The target is YpoC-like domain-containing protein, from Anoxybacillus.

Target sequence, which may be one domain of the protein: MIVPKTFQHPLFFSADFIDTHTFQPFPMMMKHVPFYYDITQKEEPWQQKECALPAIFQLWEEEKRELAPLFAARQANKAKEGIVRGISYFLCALHWLNERAVSNVYEWEKEVQSLPLRPLNVVDRLSFIFVRPTLHHSFVQLDELFTELMKLFYKQMAQQKRD

Starting nanobody, numbered sequentially along the chain: DVQLQESGGGLVQAGGSLRLSCAASGSISSFLQSGWWRQAPGKEREFVARIWKTGSTYLADSVKGRFTISIDSAENTLALQMNRLKPEDTAVYYCFAQNSLAYWGQGTQVTVSS

Co-folded model of the target and the binder:
């Protein structure tokens, strides 16, 4: 898989090519390749948000279960990969809530500012996490952002539901 | 662990129809999603269709309008109805079902002759 220029943010990618010979059902490729569905445009999960977002929220819950012991044991140096995965999950879920694929991660701030449904001050809060991904505060803030995103999602689903 | 078994594959002429079934050892409707992938000789495995626990479905562009995915809760089977088959639909078809882990069937061969 060739990584497009707009996705070549050094937090997520160290090369412009990733070997993707192993394929797994949605959402599992996201654990191996950040922004896999957004880059490849496969399966279009942004058109299936009622079911796709809960699947991403579950990925974050599983990641959180791995991360929390690391911070409790003062092993934050081992947390970077998990936090980076969490950031990629959050960006995907945020865009997909707005029925859009992620299209630019290198200049993610501008793209996120254009999204109608988003947590309060998300750009400032996420910018801190990007710069300091292994601080315990960054982990707590990322989890708070996910909680707020889940609230926006379930509010939207309740407003759209008709019996 | 859940075991999945496909059936219904075979040889069919272009324009024909086939119905694939996937029997599950556990309740197929209890999974968050289930569906079908396929792999043609010398090609990468590709997504065909999924059905979510909610009943919502999604099909790959290459099969939209020709294939239908469904769950028969009474029979505890996942089905793929394939209509207007083309030679490019020739592949091994795999069913899958997923909660936290994904379970795969062994695959069934579908061959579409021109």
């Amino acid at each position: 898989m060739i990584v497009p220029k707009t996705f070549q943010h050094p937090l997520f990618f160290s090369a412009d090519f990733i070997d993707t010979h192993t394929f797994q059902p949605f959402p599992m490729m996201m654990k191996h390749v950040p922004f896999y569905y957004d880059i490849t445009q496969k399966e279009e999960p942004w058109q299936q948000k009622e079911c796709a977002l809960p699947a991403i929220f579950q990925l974050w819950e599983e990641e959180k279960r791995e991360l929390a012991p690391l911070f409790a044991a003062r092993q934050a140096n081992k947390a970077k990969e998990g936090i980076v995965r969490g950031i990629s999950y959050f960006l995907c879920a945020l865009h997909w809530l707005n029925e859009r694929a992620v299209s630019n991660v290198y200049e993610w701030e501008k793209e996120v500012q254009s999204l109608p449904l988003r947590p309060l001050n998300v750009v400032d809060r996420l910018s801190f996490i990007f710069v300091r991904p292994t601080l315990h505060h960054s982990f707590v803030q990322l989890d708070e952002l996910f909680t707020e995103l889940m609230k926006l999602f379930y509010k939207q689903m309740a407003q759209q539901k008709r019996d | 662990d859940v075991q999945l078994q496909e059936s219904g594959g075979g040889l069919v002429q272009a324009g024909g129809s086939l119905r694939l079934s996937c029997a599950a050892s556990g309740s197929i409707s209890s999974f968050l999603q289930s569906g079908w992938w396929r792999q043609a000789p010398g090609k990468e495995r590709e997504f065909v269709a999924r059905i979510w626990k909610t009943g919502s479905t999604y099909l790959a562009d290459s099969v939209k309008g020709r294939f239908t995915i469904s769950i028969d809760s009474a029979e505890n089977t996942l089905a793929l109805q394939m209509n207007r088959l083309k030679p490019e639909d020739t592949a091994v078809y795999y069913c899958f079902a997923q909660n936290s882990l994904a379970y795969w069937g062994q695959g069934t061969q579908v061959t579409v002759s021109s």

The structures here are computed models, and whether each change helps or hurts binding was likewise predicted by computation, with no measurement to confirm it.

### Y58F

What happens if Tyr58, in the second binding loop (CDR2), loses its hydroxyl group and becomes phenylalanine? In the starting design, Tyr58 lies against the target's Glu43, Glu44 and Gln48 and hydrogen-bonds to Glu44.

Predicted binding is essentially unchanged, so the starting design stays in place. Phe58 rests on the target's Glu44, Gln47 and Gln48, while the binder's Trp37 now reaches Glu43. The hydrogen bond is gone, yet the aromatic ring still covers much the same surface, which probably explains why so little changes.

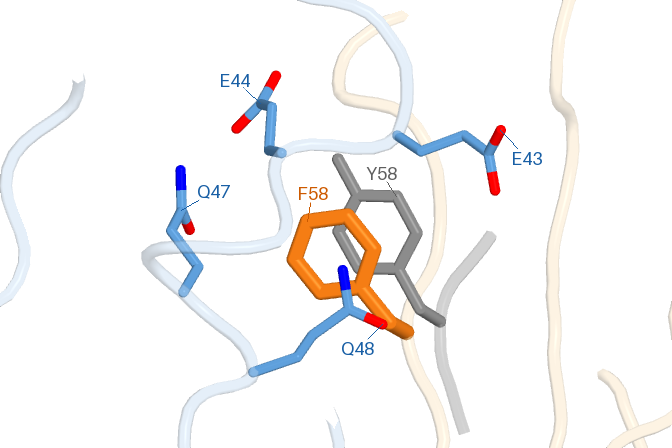
Close-up of Y58F, with the old side chain in gray, the new one in orange and the target's Glu43, Glu44, Gln47 and Gln48 in blue. Throughout, dashed lines are the polar contacts of just the one model drawn; some don't hold up in repeat predictions, and the text doesn't count them.

### R50G

Can CDR2 do without the side chain of Arg50? This arginine forms a salt bridge with the target's Glu43 and a hydrogen bond to its Gln48, and the edit puts glycine in its place.

The edit is predicted to be severely harmful and is dropped. The model no longer settles on a reliable arrangement of the two proteins, so no new contacts can be read from it. Glycine has no side chain to offer Glu43 or Gln48, and losing both interactions is a likely reason.

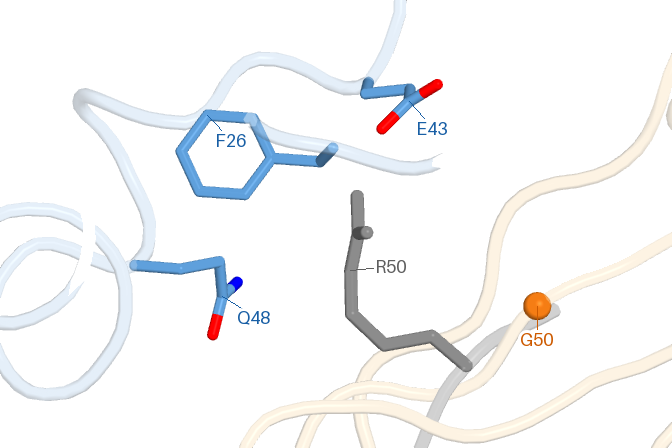
Close-up of R50G, with the target's Phe26, Glu43 and Gln48.

### S100T

Does an extra methyl group matter at Ser100, in the third binding loop (CDR3)? Ser100 sits at the edge of the interface, making only marginal contact with the target's Met28, Gln58 and Glu62. The edit replaces it with threonine.

It is computed to be harmless, but not an improvement, so the best design so far keeps its serine. Thr100 just grazes Glu62. With so little contact before or after, a small change in size probably has little to act on.

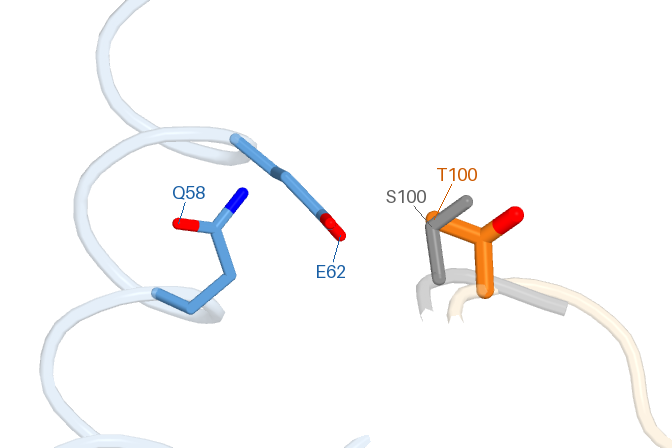
Close-up of S100T, with the target's Gln58 and Glu62.

### L32F

Leu32, in the first binding loop (CDR1), makes no lasting contact with the target. What does a larger, aromatic side chain do there, when phenylalanine takes its place?

The edit is predicted to improve binding, and L32F is carried forward. Phe32 now lies against the target's Ala55, a contact the leucine did not make. The likely benefit is extra nonpolar surface meeting a small nonpolar residue.

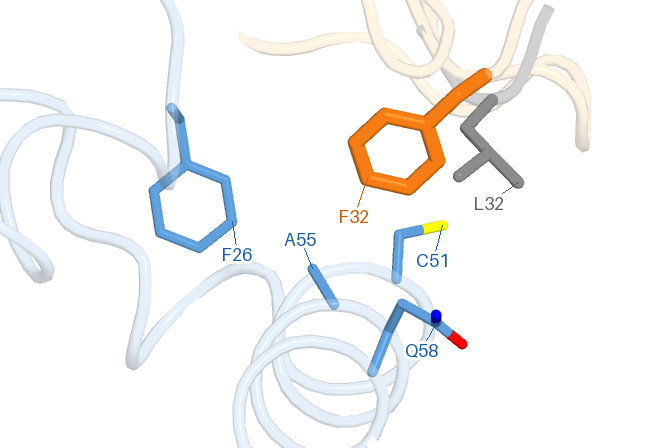
Close-up of L32F, with the target's Phe26, Cys51, Ala55 and Gln58.

### S56P

How does CDR2 respond when Ser56, which has no steady contact with the target, becomes the more rigid proline?

Predicted binding is about the same, and the edit is not kept. Pro56 touches the target's Cys51, but the neighboring Thr54 gives up its own contact with that cysteine. One contact seems to replace the other, which would fit a result with no clear gain.

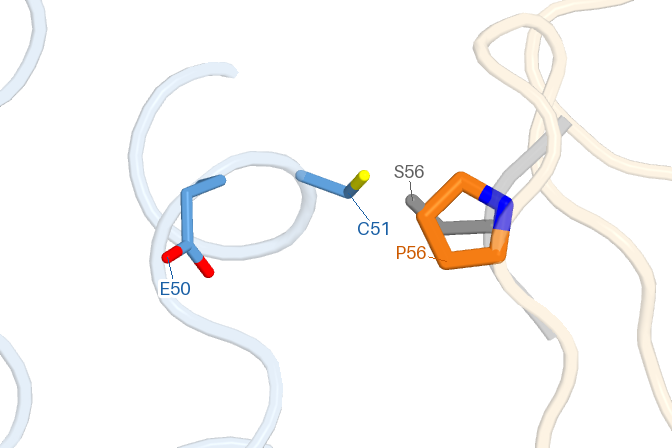
Close-up of S56P, with the target's Glu50 and Cys51.

### R50E

What if the charge at position 50 is reversed? Arg50 still pairs with the target's Glu43 and hydrogen-bonds to Gln48, and this edit swaps it for glutamate.

The edited design is predicted to bind far more weakly, and the arginine stays. The modelled pose shifts. Glu50 ends up against Glu43, negative beside negative, and nearby contacts go too: Phe47 with Glu43, Trp52's hydrogen bond to Gln48, and Thr54 with Cys51. Gln33 gains packing against Phe26. Repulsion between like charges is the probable cause.

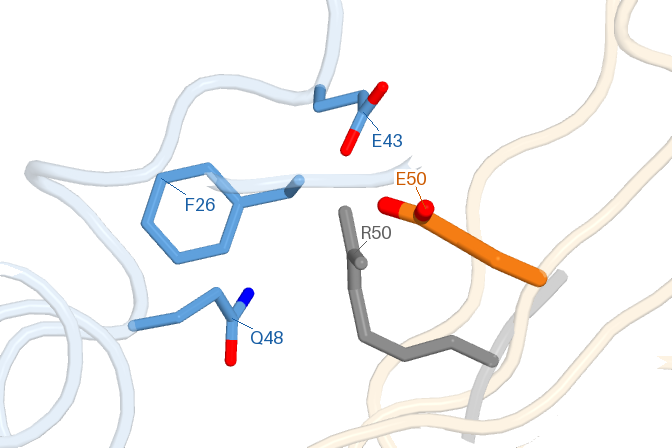
Close-up of R50E, with the target's Phe26, Glu43 and Gln48.

### S56R

Could position 56 use a long, positively charged side chain instead? The edit changes Ser56, still without a steady target contact, to arginine.

It is computed to be strongly unfavorable and is left out. The model gives no dependable placement for the complex, so the contacts cannot explain the result. Arginine is much bulkier than serine or proline, and its size may be hard to fit here, but that is only a possibility.

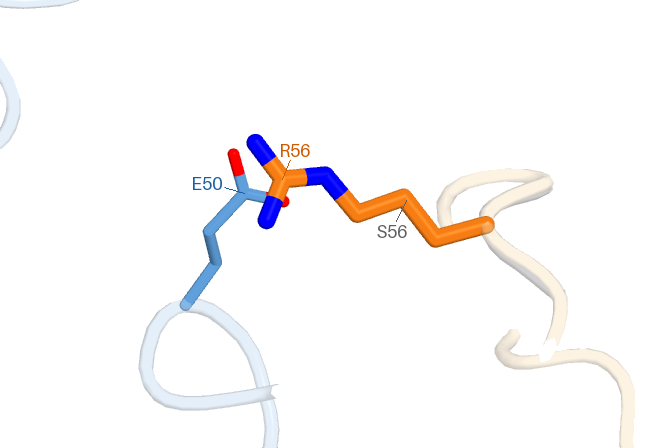
Close-up of S56R, the variant laid onto the earlier design's pose, with the target's Glu50.

### Y58P

Is an aromatic ring needed at position 58? Here Tyr58, which packs against the target's Glu43, Glu44 and Gln48 and hydrogen-bonds to Glu44, is exchanged for proline.

Predicted binding is greatly reduced, and the tyrosine remains. Once more the model finds no trustworthy pose, leaving no contacts to compare. Proline lacks both the broad aromatic ring and the hydroxyl group. Since phenylalanine was tolerated in the starting design, the missing ring is the likelier problem.

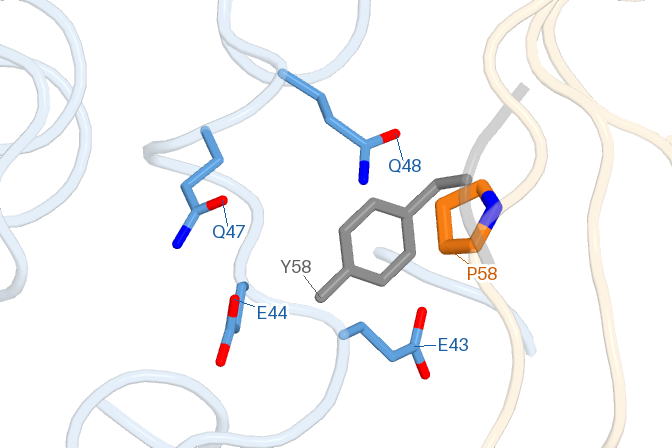
Close-up of Y58P, with the target's Glu43, Glu44, Gln47 and Gln48.

### T54N

What does asparagine do in place of Thr54, the CDR2 residue that packs against the target's Cys51?

The edit is predicted to be helpful, and T54N joins L32F in the best design so far. Yet Asn54 makes only marginal contact with Glu50 and Cys51, less than the threonine did. The contacts therefore don't account for the gain. Asparagine is the more polar residue, which may suit this spot beside a glutamate, but the model does not show why.

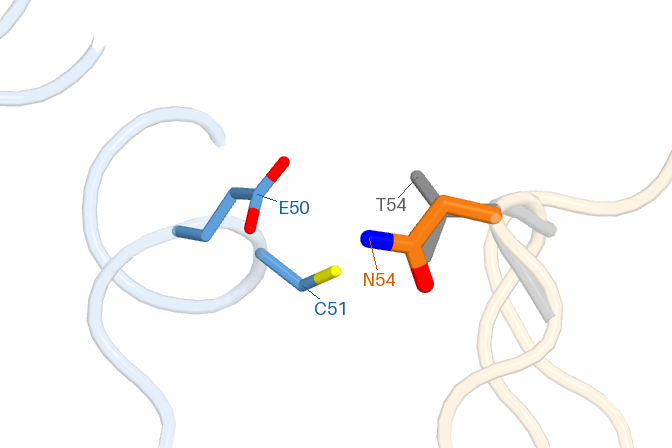
Close-up of T54N, with the target's Glu50 and Cys51.

### Y58H

Can histidine, a smaller and more polar ring, stand in for Tyr58? The tyrosine still touches the target's Glu43, Glu44 and Gln48, with a hydrogen bond to Glu44.

The design is predicted to bind much more weakly, so the edit is rejected. His58 keeps only Gln48. Two interactions elsewhere vanish: Arg50's hydrogen bond to Gln48 and Lys64's salt bridge with the target's Glu44. Trp37 gains contact with Glu43, and the binder's own Glu44 pairs with the target's Lys42. The smaller ring probably covers too little of the surface.

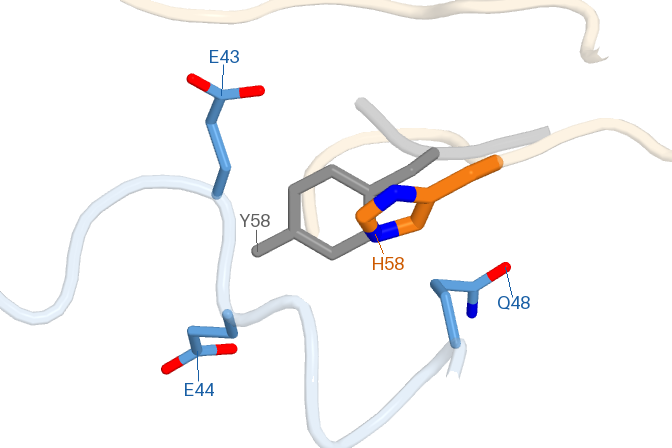
Close-up of Y58H, with the target's Glu43, Glu44 and Gln48.

### N54W

Asn54 only skims the target's Glu50 and Cys51. Would a large aromatic side chain, tryptophan, make better use of the position?

It is computed to be very unfavorable, and asparagine is retained. Trp54 does pack on Cys51, and Arg45 gains contact with Phe23, but Lys64 loses its salt bridge with the target's Glu44. More contact at position 54 does not bring stronger predicted binding. The tryptophan may simply be too large for the space.

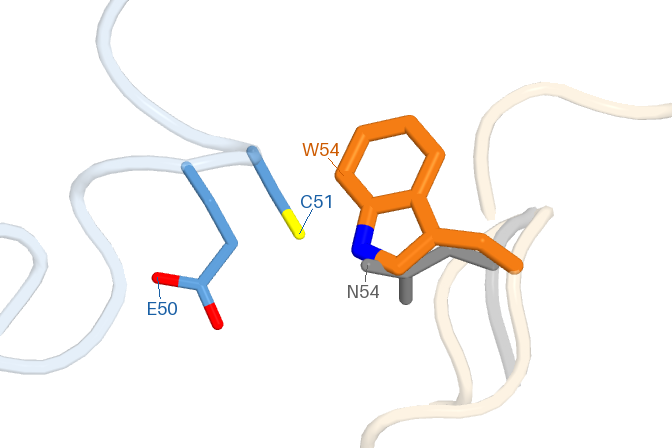
Close-up of N54W, with the target's Glu50 and Cys51.

### F96L

Phe96, in CDR3, packs against the target's Pro25. What follows if it is trimmed to leucine, which is smaller but still nonpolar?

Predicted binding is improved, and F96L is carried forward alongside L32F and T54N. Leu96 keeps the contact with Pro25. Around it, Phe32 now reaches Phe26, Arg45 reaches Phe23, and the binder's Glu44 trades its packing on Phe23 for a salt bridge with Lys42. There are losses too: Tyr58 no longer packs on Glu43, and Lys64 lets go of the target's Glu44. Perhaps the smaller side chain lets its neighbors settle better.

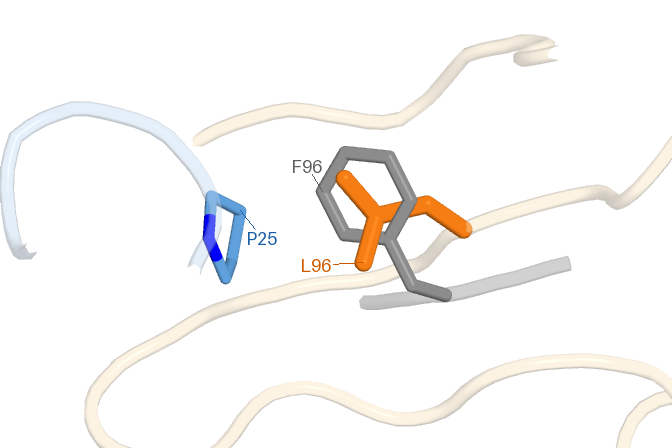
Close-up of F96L, with the target's Pro25.

### Y58H with Leu96 in place

Does histidine fare differently at position 58 now that the background has changed? In the best design so far, Tyr58 packs on the target's Glu44, Gln47 and Gln48 and hydrogen-bonds to both Glu44 and Gln47.

The edit is predicted to impair binding, though by a less drastic margin than before, and it is not adopted. His58 packs on Glu43 and Gln48 but makes neither hydrogen bond, and Arg50 again loses its own to Gln48. As before, a smaller ring seems a poor substitute for tyrosine.

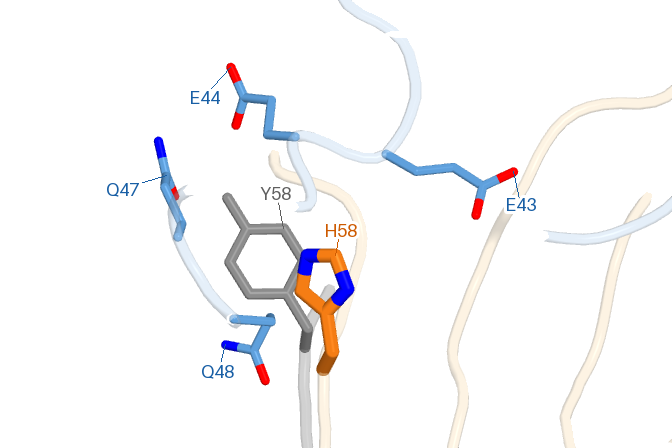
Close-up of Y58H, with the target's Glu43, Glu44, Gln47 and Gln48.

### L96E

Leu96 meets the target at Pro25. Can that position carry a negative charge, with glutamate replacing leucine?

The edit is predicted to be extremely harmful, and leucine stays. Glu96 still touches Pro25, but Phe32 leaves Phe26, Arg45 leaves Phe23, and Gln33 loses its hydrogen bond to the backbone of Phe26. A charged group probably sits badly among the target's nonpolar proline and phenylalanine side chains.

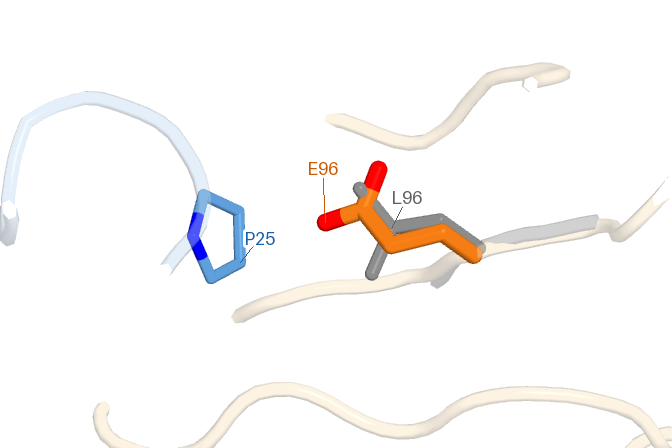
Close-up of L96E, with the target's Pro25.

### L96I

If a nonpolar residue suits position 96, will isoleucine do as well as leucine? The two have the same number of atoms and differ in where the side chain branches, and Leu96 packs on the target's Pro25.

Isoleucine is predicted to bind far more weakly, so this edit is also discarded. Ile96 still packs on Pro25, and the only listed loss is Arg45's contact with Phe23. That seems too little to explain so large a drop. The different branching may matter, but the contacts don't settle it.

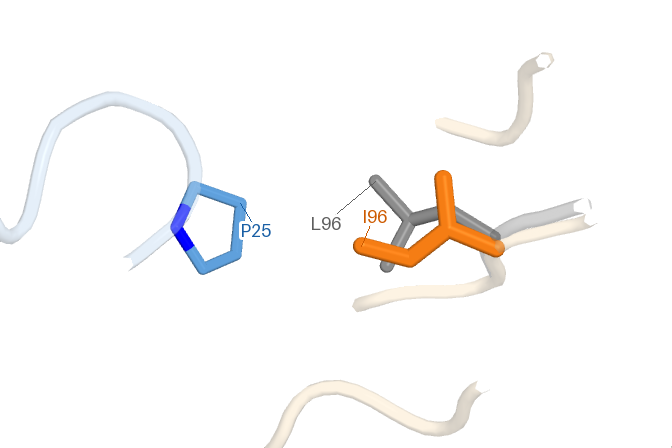
Close-up of L96I, with the target's Pro25.

### Y58D

What becomes of the contacts of Tyr58 with the target's Glu44, Gln47 and Gln48 when a short, negatively charged aspartate takes over?

Predicted binding is sharply reduced, and the tyrosine is kept. Asp58 packs only on Gln48. Arg50's hydrogen bond to Gln48 disappears, as does Gln98's to the backbone of Phe26. Aspartate has no ring and brings negative charge toward a patch that already holds Glu43 and Glu44, so both effects probably count against it.

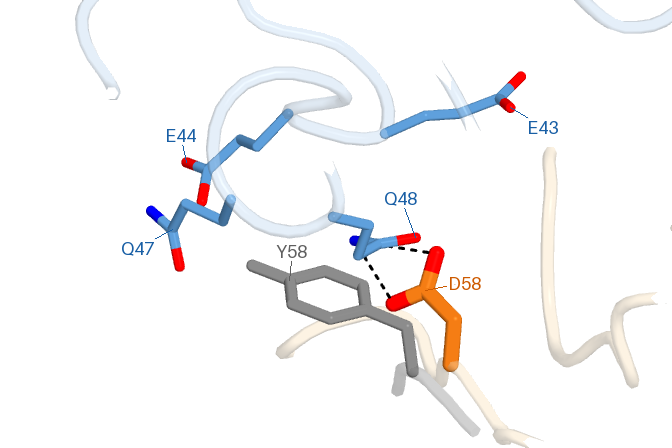
Close-up of Y58D, with the target's Glu43, Glu44, Gln47 and Gln48.

### Y58R

If negative charge is a poor match near those glutamates, is positive charge a good one? This edit turns Tyr58, with its packing and its hydrogen bonds to Glu44 and Gln47, into arginine.

Even so, the change is computed to be highly unfavorable, and the best design so far stands. Arg58 forms a salt bridge with the target's Glu44, hydrogen-bonds to Gln47 and packs on Glu44 and Gln48. The backbone of Thr57 also gains a hydrogen bond to Gln48, while Arg50 loses its own. Matching charge apparently does not make up for the lost aromatic ring.

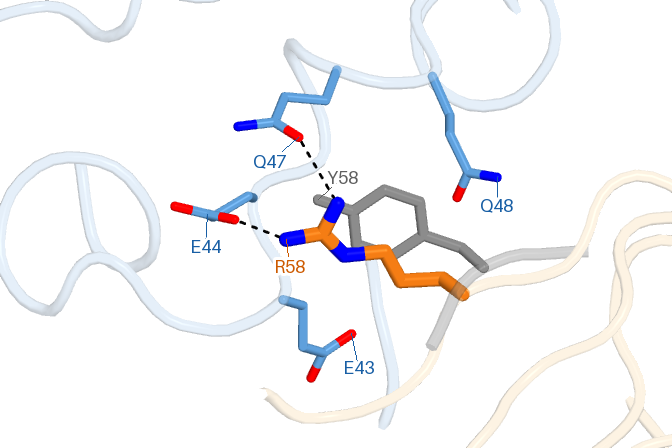
Close-up of Y58R, with the target's Glu43, Glu44, Gln47 and Gln48.

### Which design comes out best?

The best design overall carries L32F, T54N and F96L, and is predicted to bind far more tightly than the starting nanobody.

Final nanobody: DVQLQESGGGLVQAGGSLRLSCAASGSISSFFQSGWWRQAPGKEREFVARIWKNGSTYLADSVKGRFTISIDSAENTLALQMNRLKPEDTAVYYCLAQNSLAYWGQGTQVTVSS

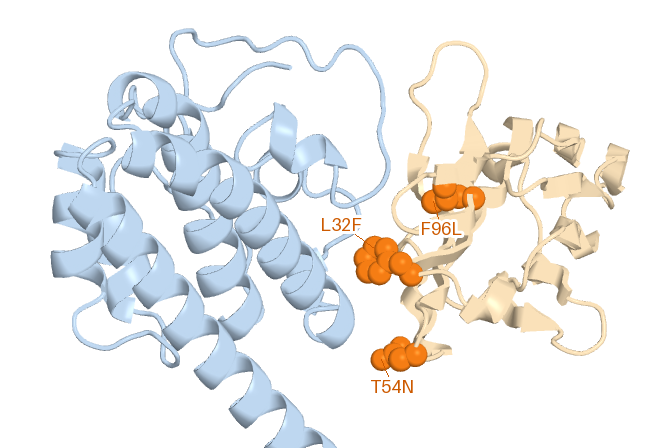
The whole final complex, with the target in pale blue, the binder in pale orange and the side chains that differ from the start as orange spheres.

### What does this target want from a binder?

The predictions favor a positive charge at position 50, where arginine meets the target's Glu43 and Gln48; both glycine and glutamate are predicted to be very damaging. At position 58 they favor a broad aromatic residue over the patch formed by Glu44, Gln47 and Gln48. Tyrosine serves well, and phenylalanine matched it in the starting design, though it was not tried later. Histidine, proline, aspartate and arginine all fall short.

Near the target's Pro25, position 96 favors leucine over phenylalanine, isoleucine and glutamate, so being nonpolar is not enough. Position 32 gains from phenylalanine, which reaches Ala55 and, in the final model, Phe26. Position 54 favors asparagine over threonine and tryptophan, for reasons the contacts leave open. Position 56 accepts serine or proline but not arginine, and position 100 is indifferent to the one small change tried.

Gln33, Trp52 and Gln98 also touch the target in the final model, but were never varied, so their importance remains untested. The things to avoid are negative charge facing Glu43 and Glu44, charge beside Pro25, and bulk added to CDR2 merely to gain contact.